# Fitting a nanobody to a mixed patch of loops and helices

How does a binder grip a surface where acidic side chains, exposed backbone and greasy leucines lie close together? Charged groups need compensation for any water they lose, while nonpolar ones need a snug cover. That is the problem posed by this site on an isochorismatase-like domain-containing protein from Halomonadaceae.

The target: MSATALLLIDAQNSFTARDYWQAERYQAFVPPLRRLIDAAHAAAMPLVRILHAEPGGGTPFDPALGLVTPLLEFTDRAAVTFTKRVHNAFTDTGLEAWLREHGIRRVVICGIRTEQCCETTARMTPRPGGRDGVTFSARCGSS

The starting nanobody: DVQLVESGGGLVQPGGSLRLSCAASESSFSLYLMAWYRQGPGEQRELVAVINSFGGTSYADSVKGRFTISRDNAKNMVYLLMSNLRPEDTAVYYCNRGGRSPWGQGTQVTVSS

Predicted starting complex, target first:
Amino acid sequence: MSATALLLIDAQNSFTARDYWQAERYQAFVPPLRRLIDAAHAAAMPLVRILHAEPGGGTPFDPALGLVTPLLEFTDRAAVTFTKRVHNAFTDTGLEAWLREHGIRRVVICGIRTEQCCETTARMTPRPGGRDGVTFSARCGSS
Amino acid sequence: DVQLVESGGGLVQPGGSLRLSCAASESSFSLYLMAWYRQGPGEQRELVAVINSFGGTSYADSVKGRFTISRDNAKNMVYLLMSNLRPEDTAVYYCNRGGRSPWGQGTQVTVSS
Repeated sequence: MSATALLLIDAQNSFTARDYWQAERYQAFVPPLRRLIDAAHAAAMPLVRILHAEPGGGTPFDPALGLVTPLLEFTDRAAVTFTKRVHNAFTDTGLEAWLREHGIRRVVICGIRTEQCCETTARMTPRPGGRDGVTFSARCGSS
Repeated sequence: DVQLVESGGGLVQPGGSLRLSCAASESSFSLYLMAWYRQGPGEQRELVAVINSFGGTSYADSVKGRFTISRDNAKNMVYLLMSNLRPEDTAVYYCNRGGRSPWGQGTQVTVSS
């Protein structure tokens, strides 16, 4: 397993139900994201899926409505899937513990959030013990 | 602002077929994921099938291989072809844009011998 993981954040059907969803922008996004995911598989990078849920609200983000599920164009098997309730994928999800347990020192972040546009590239730190820091670089995506 | 009208339900014997229709009032219909949900007696509404703007589909395990969702964007229509119907498929069926309120009246499907 690589020391680098690909984090796929909020790539879920719930967003297709929002008023701000723009199918043309999504269509342009699919090829480059597909290439990134395929490259990660070829490099033996684990795919970590992060889904956003808002239980009990009756919105497309309520898991009871069945749309807190991968976008149909990105149903790749993930090494692990976490569900978050806030913007920060590390909050109350167990993501950091999983990354440390699996020797992950760098992350590449990609996703489909329209109001958040940061891409993160983590770099391995040159420390004895190898796990003392996970460095993230964020790249902003468009809305 | 999209009005969705479900039709095509009815009484059918086990093993039978029905085709449900959903008429949408808005020309922007083609941009959205559309879904069929169902709600049986005393049950919560459950997702049955989805079709996205690219024609990609997904189905609940309980209906996979028996139901087919499709859309005709030129006519602003979504369909659910139901085959090999079982008594447990008895429910009110709703067409919906991705779980958004408000929900329509639905169309009743009853599978009974």

Numbering runs sequentially along each chain, without an antibody numbering scheme. All structures and outcomes here are computed predictions, untested by experiment. Each mutant makes one edit to the baseline, the best binder so far.

At the start, the binder's CDR3 arginines, R97 and R100, form salt bridges with target D19. In CDR2, N52 hydrogen-bonds to target E73, with F54 packed nearby. CDR1's L33 rests on target N13, and framework residues Y37 and L47 meet target L65 and G66, respectively.

## CDR1 and CDR3 against the target's loops

The first mutant changes Y to R at position 32, and predicted recognition of the target is far poorer than in the baseline. The tyrosine grazes target T16 and R18, and the arginine grazes R18 and W21. Placing a positive charge beside the target's R18 may be costly, though such light contacts leave the cause uncertain.

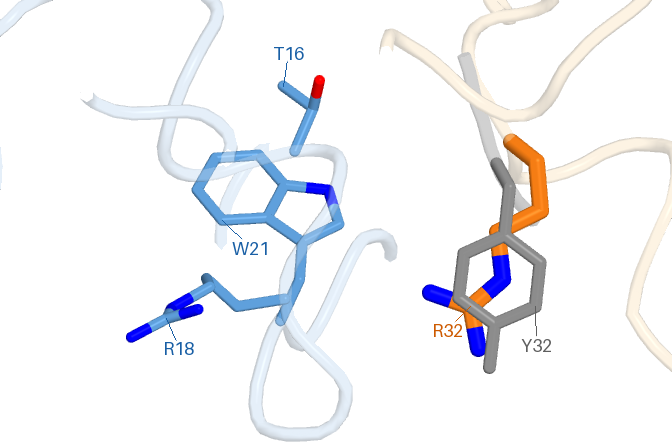
Y to R at position 32 near target T16, R18 and W21, with the old side chain gray, the new one orange and target residues blue. The close-ups each come from a single predicted structure, whose polar contacts are dashed; only those that persist from model to model count as bonds in the text.

Next is G to L at position 98, and the computed verdict is strongly detrimental. The glycine sits lightly against target A17, P60 and L67, while the mutant has no reliable placement. Perhaps there is no room for a side chain, or CDR3 needs a backbone bend that glycine allows.

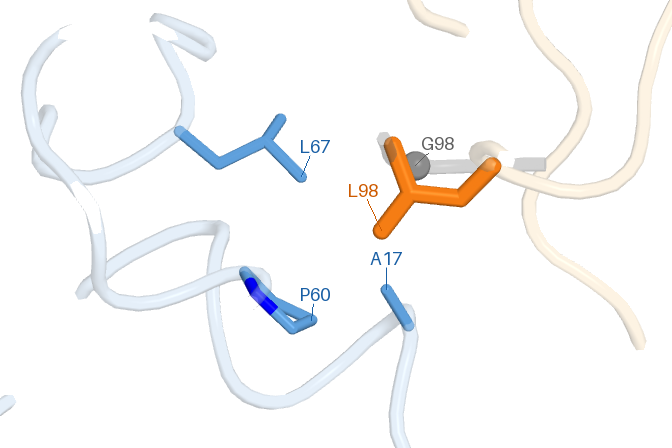
G to L at position 98, with target A17, P60 and L67.

Changing G to W at position 99 should make binding much weaker. This glycine skims target G58, L65 and L67. The leucines might seem good partners for an aromatic ring, but the tryptophan mutant finds no convincing pose, which suggests crowding or a distorted loop.

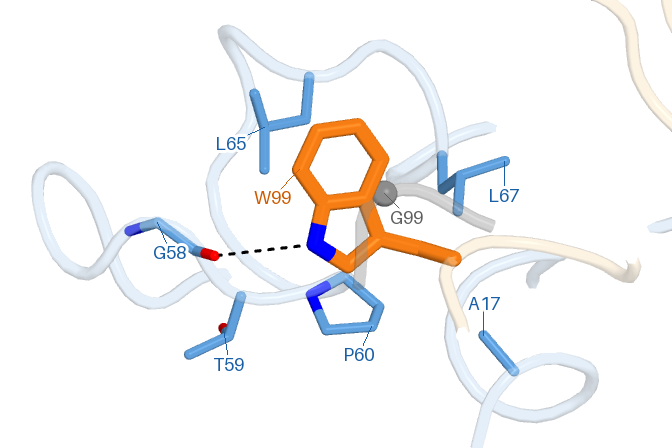
G to W at position 99, with target A17, G58, T59, P60, L65 and L67.

## Around CDR2 and the CDR3 turn

According to the prediction, F to I at position 54 leaves the binder about as good at holding the target. Both side chains lie against target Y26, Q27 and E73, and binder V50 picks up a contact with target L72. Nonpolar bulk seems sufficient here, with or without a ring. The baseline keeps F54.

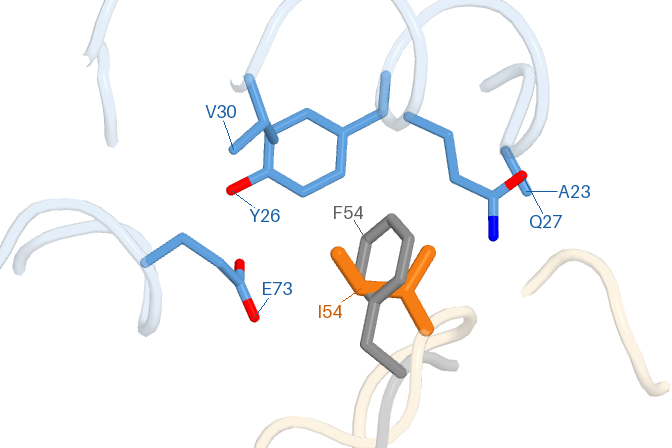
F to I at position 54, with target A23, Y26, Q27, V30 and E73.

With G to L at position 99, predicted affinity declines sharply. Glycine's light contacts with target G58, L65 and L67 again give way to an uncertain pose. Leucine is smaller than tryptophan, so even moderate bulk appears to be too much for this turn.

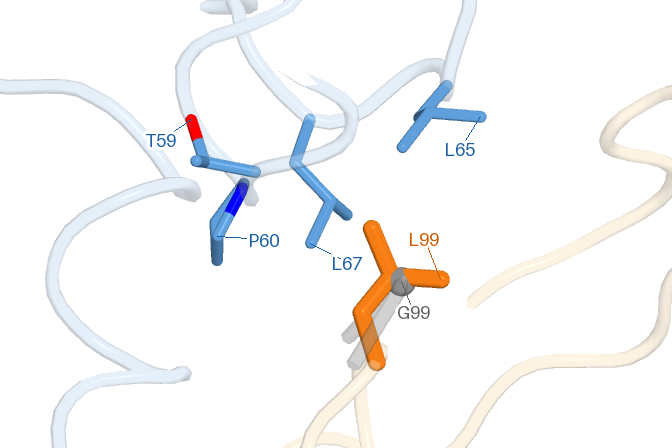
G to L at position 99, with target T59, P60, L65 and L67.

When G goes to R at position 56, the modelled interaction benefits. The glycine only brushes target L72, whereas arginine packs against L72 and E73 and forms a salt bridge with E73. Its long stem and positive tip plausibly suit a leucine beside an acid. R56 joins the baseline.

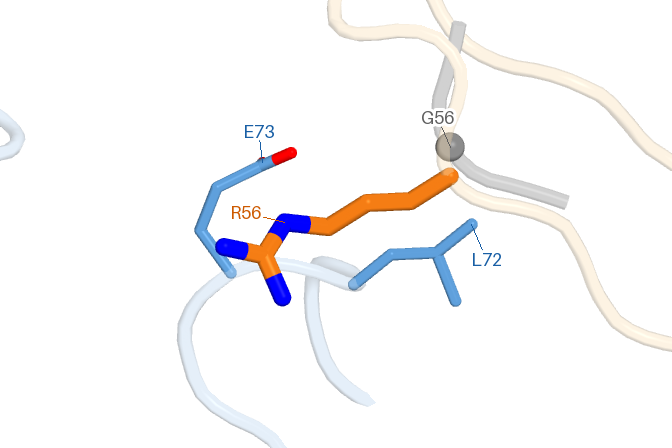
G to R at position 56, with target L72 and E73.

## CDR1 beside the target's N13

For L to Y at position 33, predicted recognition falls far below the baseline. The leucine nestles against target N13, but the tyrosine mutant cannot be placed with confidence. Either the rigid ring or its hydroxyl could be a poor fit.

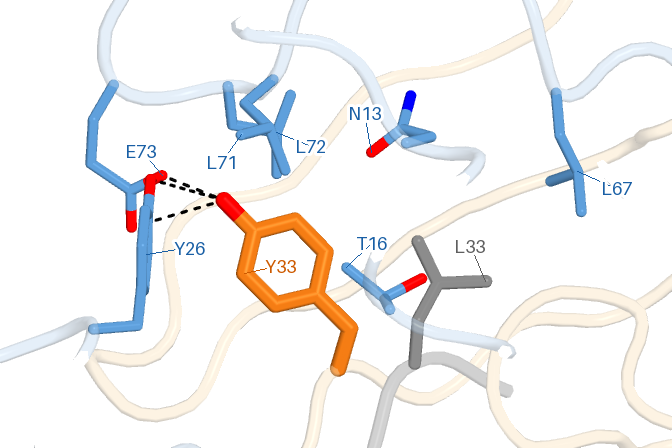
L to Y at position 33, with target N13, T16, Y26, L67, L71, L72 and E73.

The computed verdict on L to F at position 33 is also strongly detrimental. Once more, leucine's fit against target N13 is replaced by no dependable pose. Phenylalanine has no hydroxyl, so the ring's size or shape is the likelier problem in both mutants.

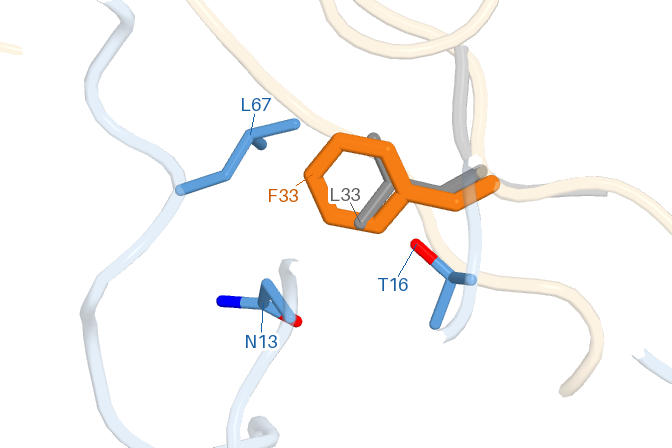
L to F at position 33, with target N13, T16 and L67.

## CDR3 and the loop carrying target D19

Changing R to S at position 97 should leave binding about the same. In the current baseline, R97 hydrogen-bonds to the backbone of target R18, while serine merely brushes A17, P60 and L67. New packing of binder L33 on target L67 and binder W103 on target L65 may offset the lost bond. R97 stays.

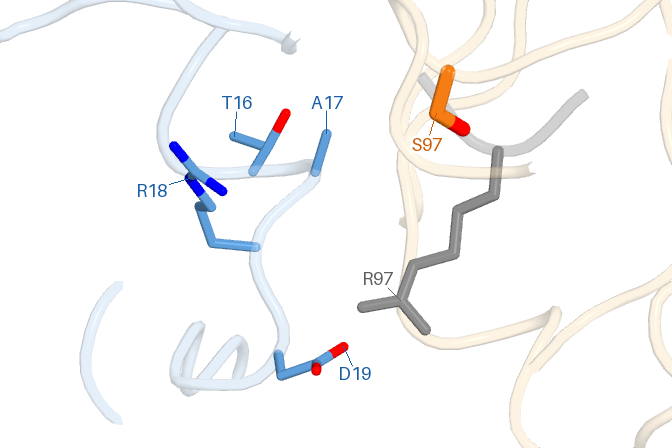
R to S at position 97, with target T16, A17, R18 and D19.

By the prediction, R to M at position 100 makes the binder better at holding the target. The arginine packs on target A17, hydrogen-bonds to its backbone and pairs with D19. Methionine gives up the polar bonds and lies across target A17, R18 and P60, a surface that should suit its flexible, nonpolar chain.

The binder's other residues adjust too. Y32 settles on target A17, R97 bonds to that alanine's backbone, and L33 forms a backbone-to-backbone hydrogen bond with target T16. The gain may owe as much to this reseating as to methionine's own contacts. M100 is carried forward.

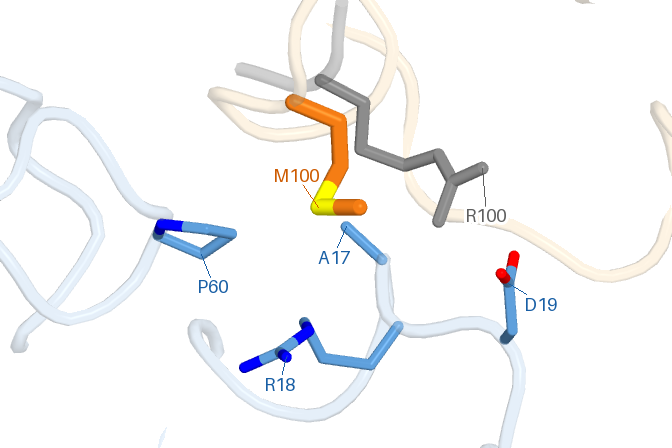
R to M at position 100, with target A17, R18, D19 and P60.

## CDR2 beside the target's E73

With R to H at position 56, predicted affinity holds steady. Histidine keeps the packing on target L72 and E73 and replaces the salt bridge with a hydrogen bond to E73. Covering the leucine while offering the acid a polar partner seems to matter more than a full charge. The baseline retains R56.

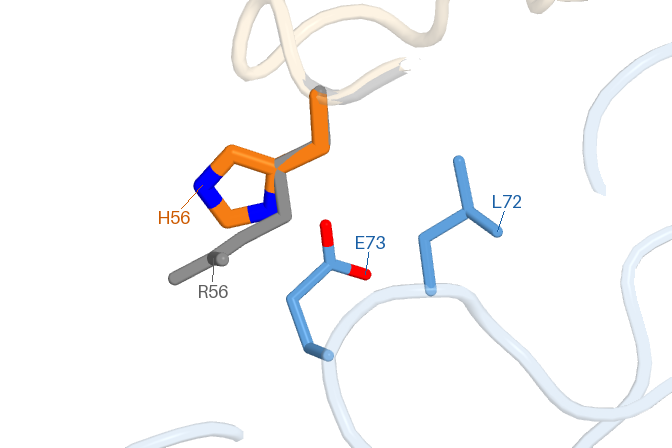
R to H at position 56, with target L72 and E73.

## CDR1 along the target's T16

When L goes to P at position 33, the modelled interaction suffers badly. The leucine now packs on target N13 and L67 and shares a backbone hydrogen bond with T16, whereas the proline mutant has no trustworthy pose. Proline lacks a backbone NH and constrains the chain, so it probably disrupts both the bond and the packing.

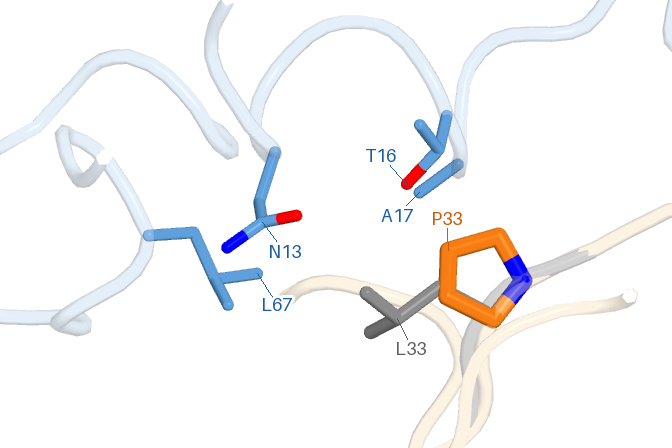
L to P at position 33, overlaid on the baseline's pose, with target N13, T16, A17 and L67.

With L to K at position 31, predicted recognition improves over the baseline. The leucine packs against target A23, while lysine only skims T16, W21 and A23. These contacts do not explain the gain, though lysine may be more comfortable at a partly exposed edge. K31 enters the baseline.

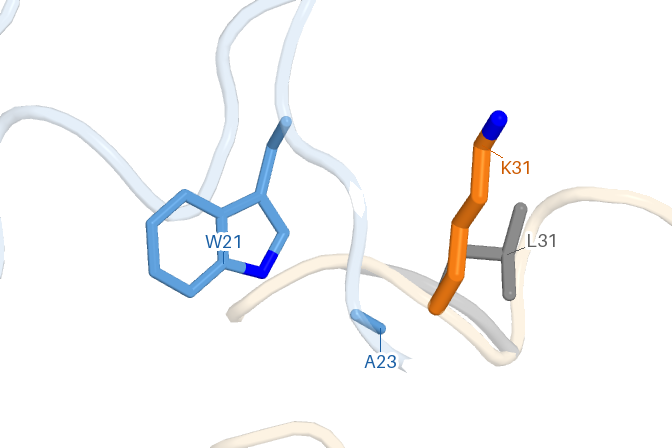
L to K at position 31, with target W21 and A23.

## CDR3 at the target's A17 and D19

For R to Y at position 97, the computed verdict is strongly detrimental. In this baseline, R97 packs on target A17, hydrogen-bonds to its backbone and forms a salt bridge with D19. Tyrosine only grazes A17. The binder also loses Y32's packing on target A17 and L33's backbone bond to target T16.

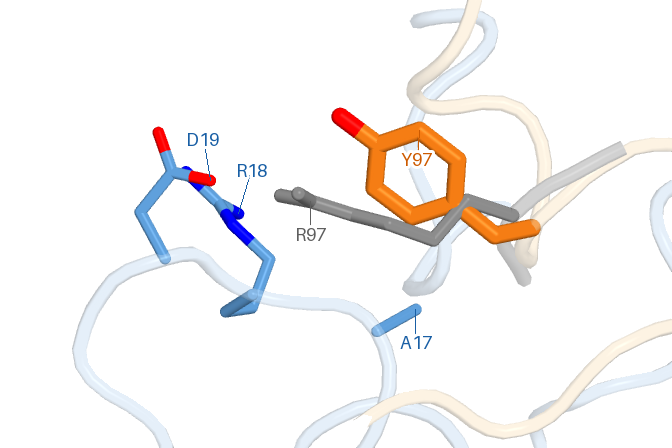
R to Y at position 97, with target A17, R18 and D19.

Changing R to L at position 97 should make binding much weaker. Leucine likewise trades arginine's bonds for a faint touch on target A17, and the same two CDR1 contacts disappear. Binder S58 gains packing on target L72 as binder N52 loses it.

Why was serine tolerated earlier? That mutant still had R100 available to pair with target D19, so R97 may matter more once M100 is in place. Alternatively, a small polar residue may fit where bulkier, greasier ones do not. These mutants cannot separate the two explanations.

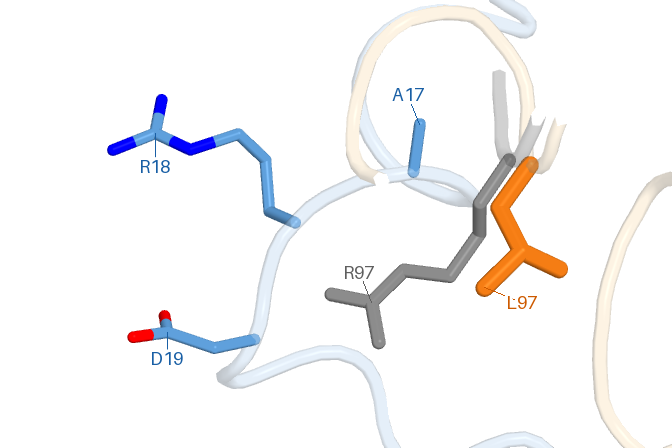
R to L at position 97, with target A17, R18 and D19.

## The whole interface

The best design combines G to R at position 56, R to M at position 100 and L to K at position 31. It is predicted to be a far better binder than the start, with a confidently modelled interface.

Its sequence: DVQLVESGGGLVQPGGSLRLSCAASESSFSKYLMAWYRQGPGEQRELVAVINSFGRTSYADSVKGRFTISRDNAKNMVYLLMSNLRPEDTAVYYCNRGGMSPWGQGTQVTVSS

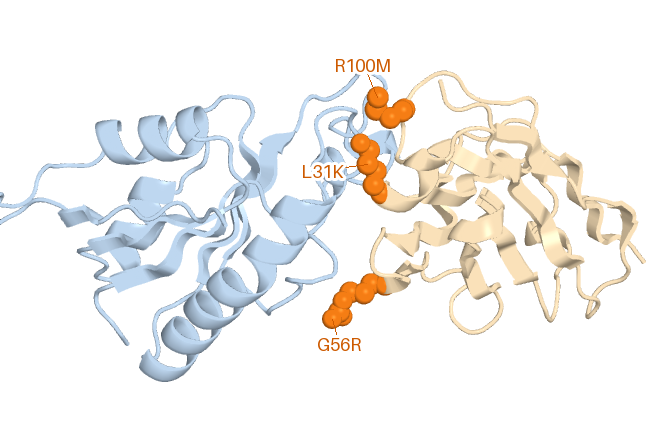
The final complex, with the target pale blue, the binder pale orange and the side chains that differ from the start as orange spheres.

Along the target's stretch from N13 to D19, the predictions favor a binder with leucine at 33 for packing and a backbone bond, tyrosine at 32, and arginine at 97 to engage target A17 and D19. They prefer nonpolar methionine at 100 to a second arginine, and lysine to leucine at 31.

Around target L72 and E73, they favor a residue at binder position 56 that both packs and hydrogen-bonds, such as arginine or histidine, with phenylalanine or isoleucine at 54. Binder N52, Y37 and L47 also carry contacts, though no mutant tests them.

The binder edits to avoid, by these predictions, are bulk in place of the glycines at 98 and 99, aromatics or proline at 33, arginine at 32, and tyrosine or leucine at 97.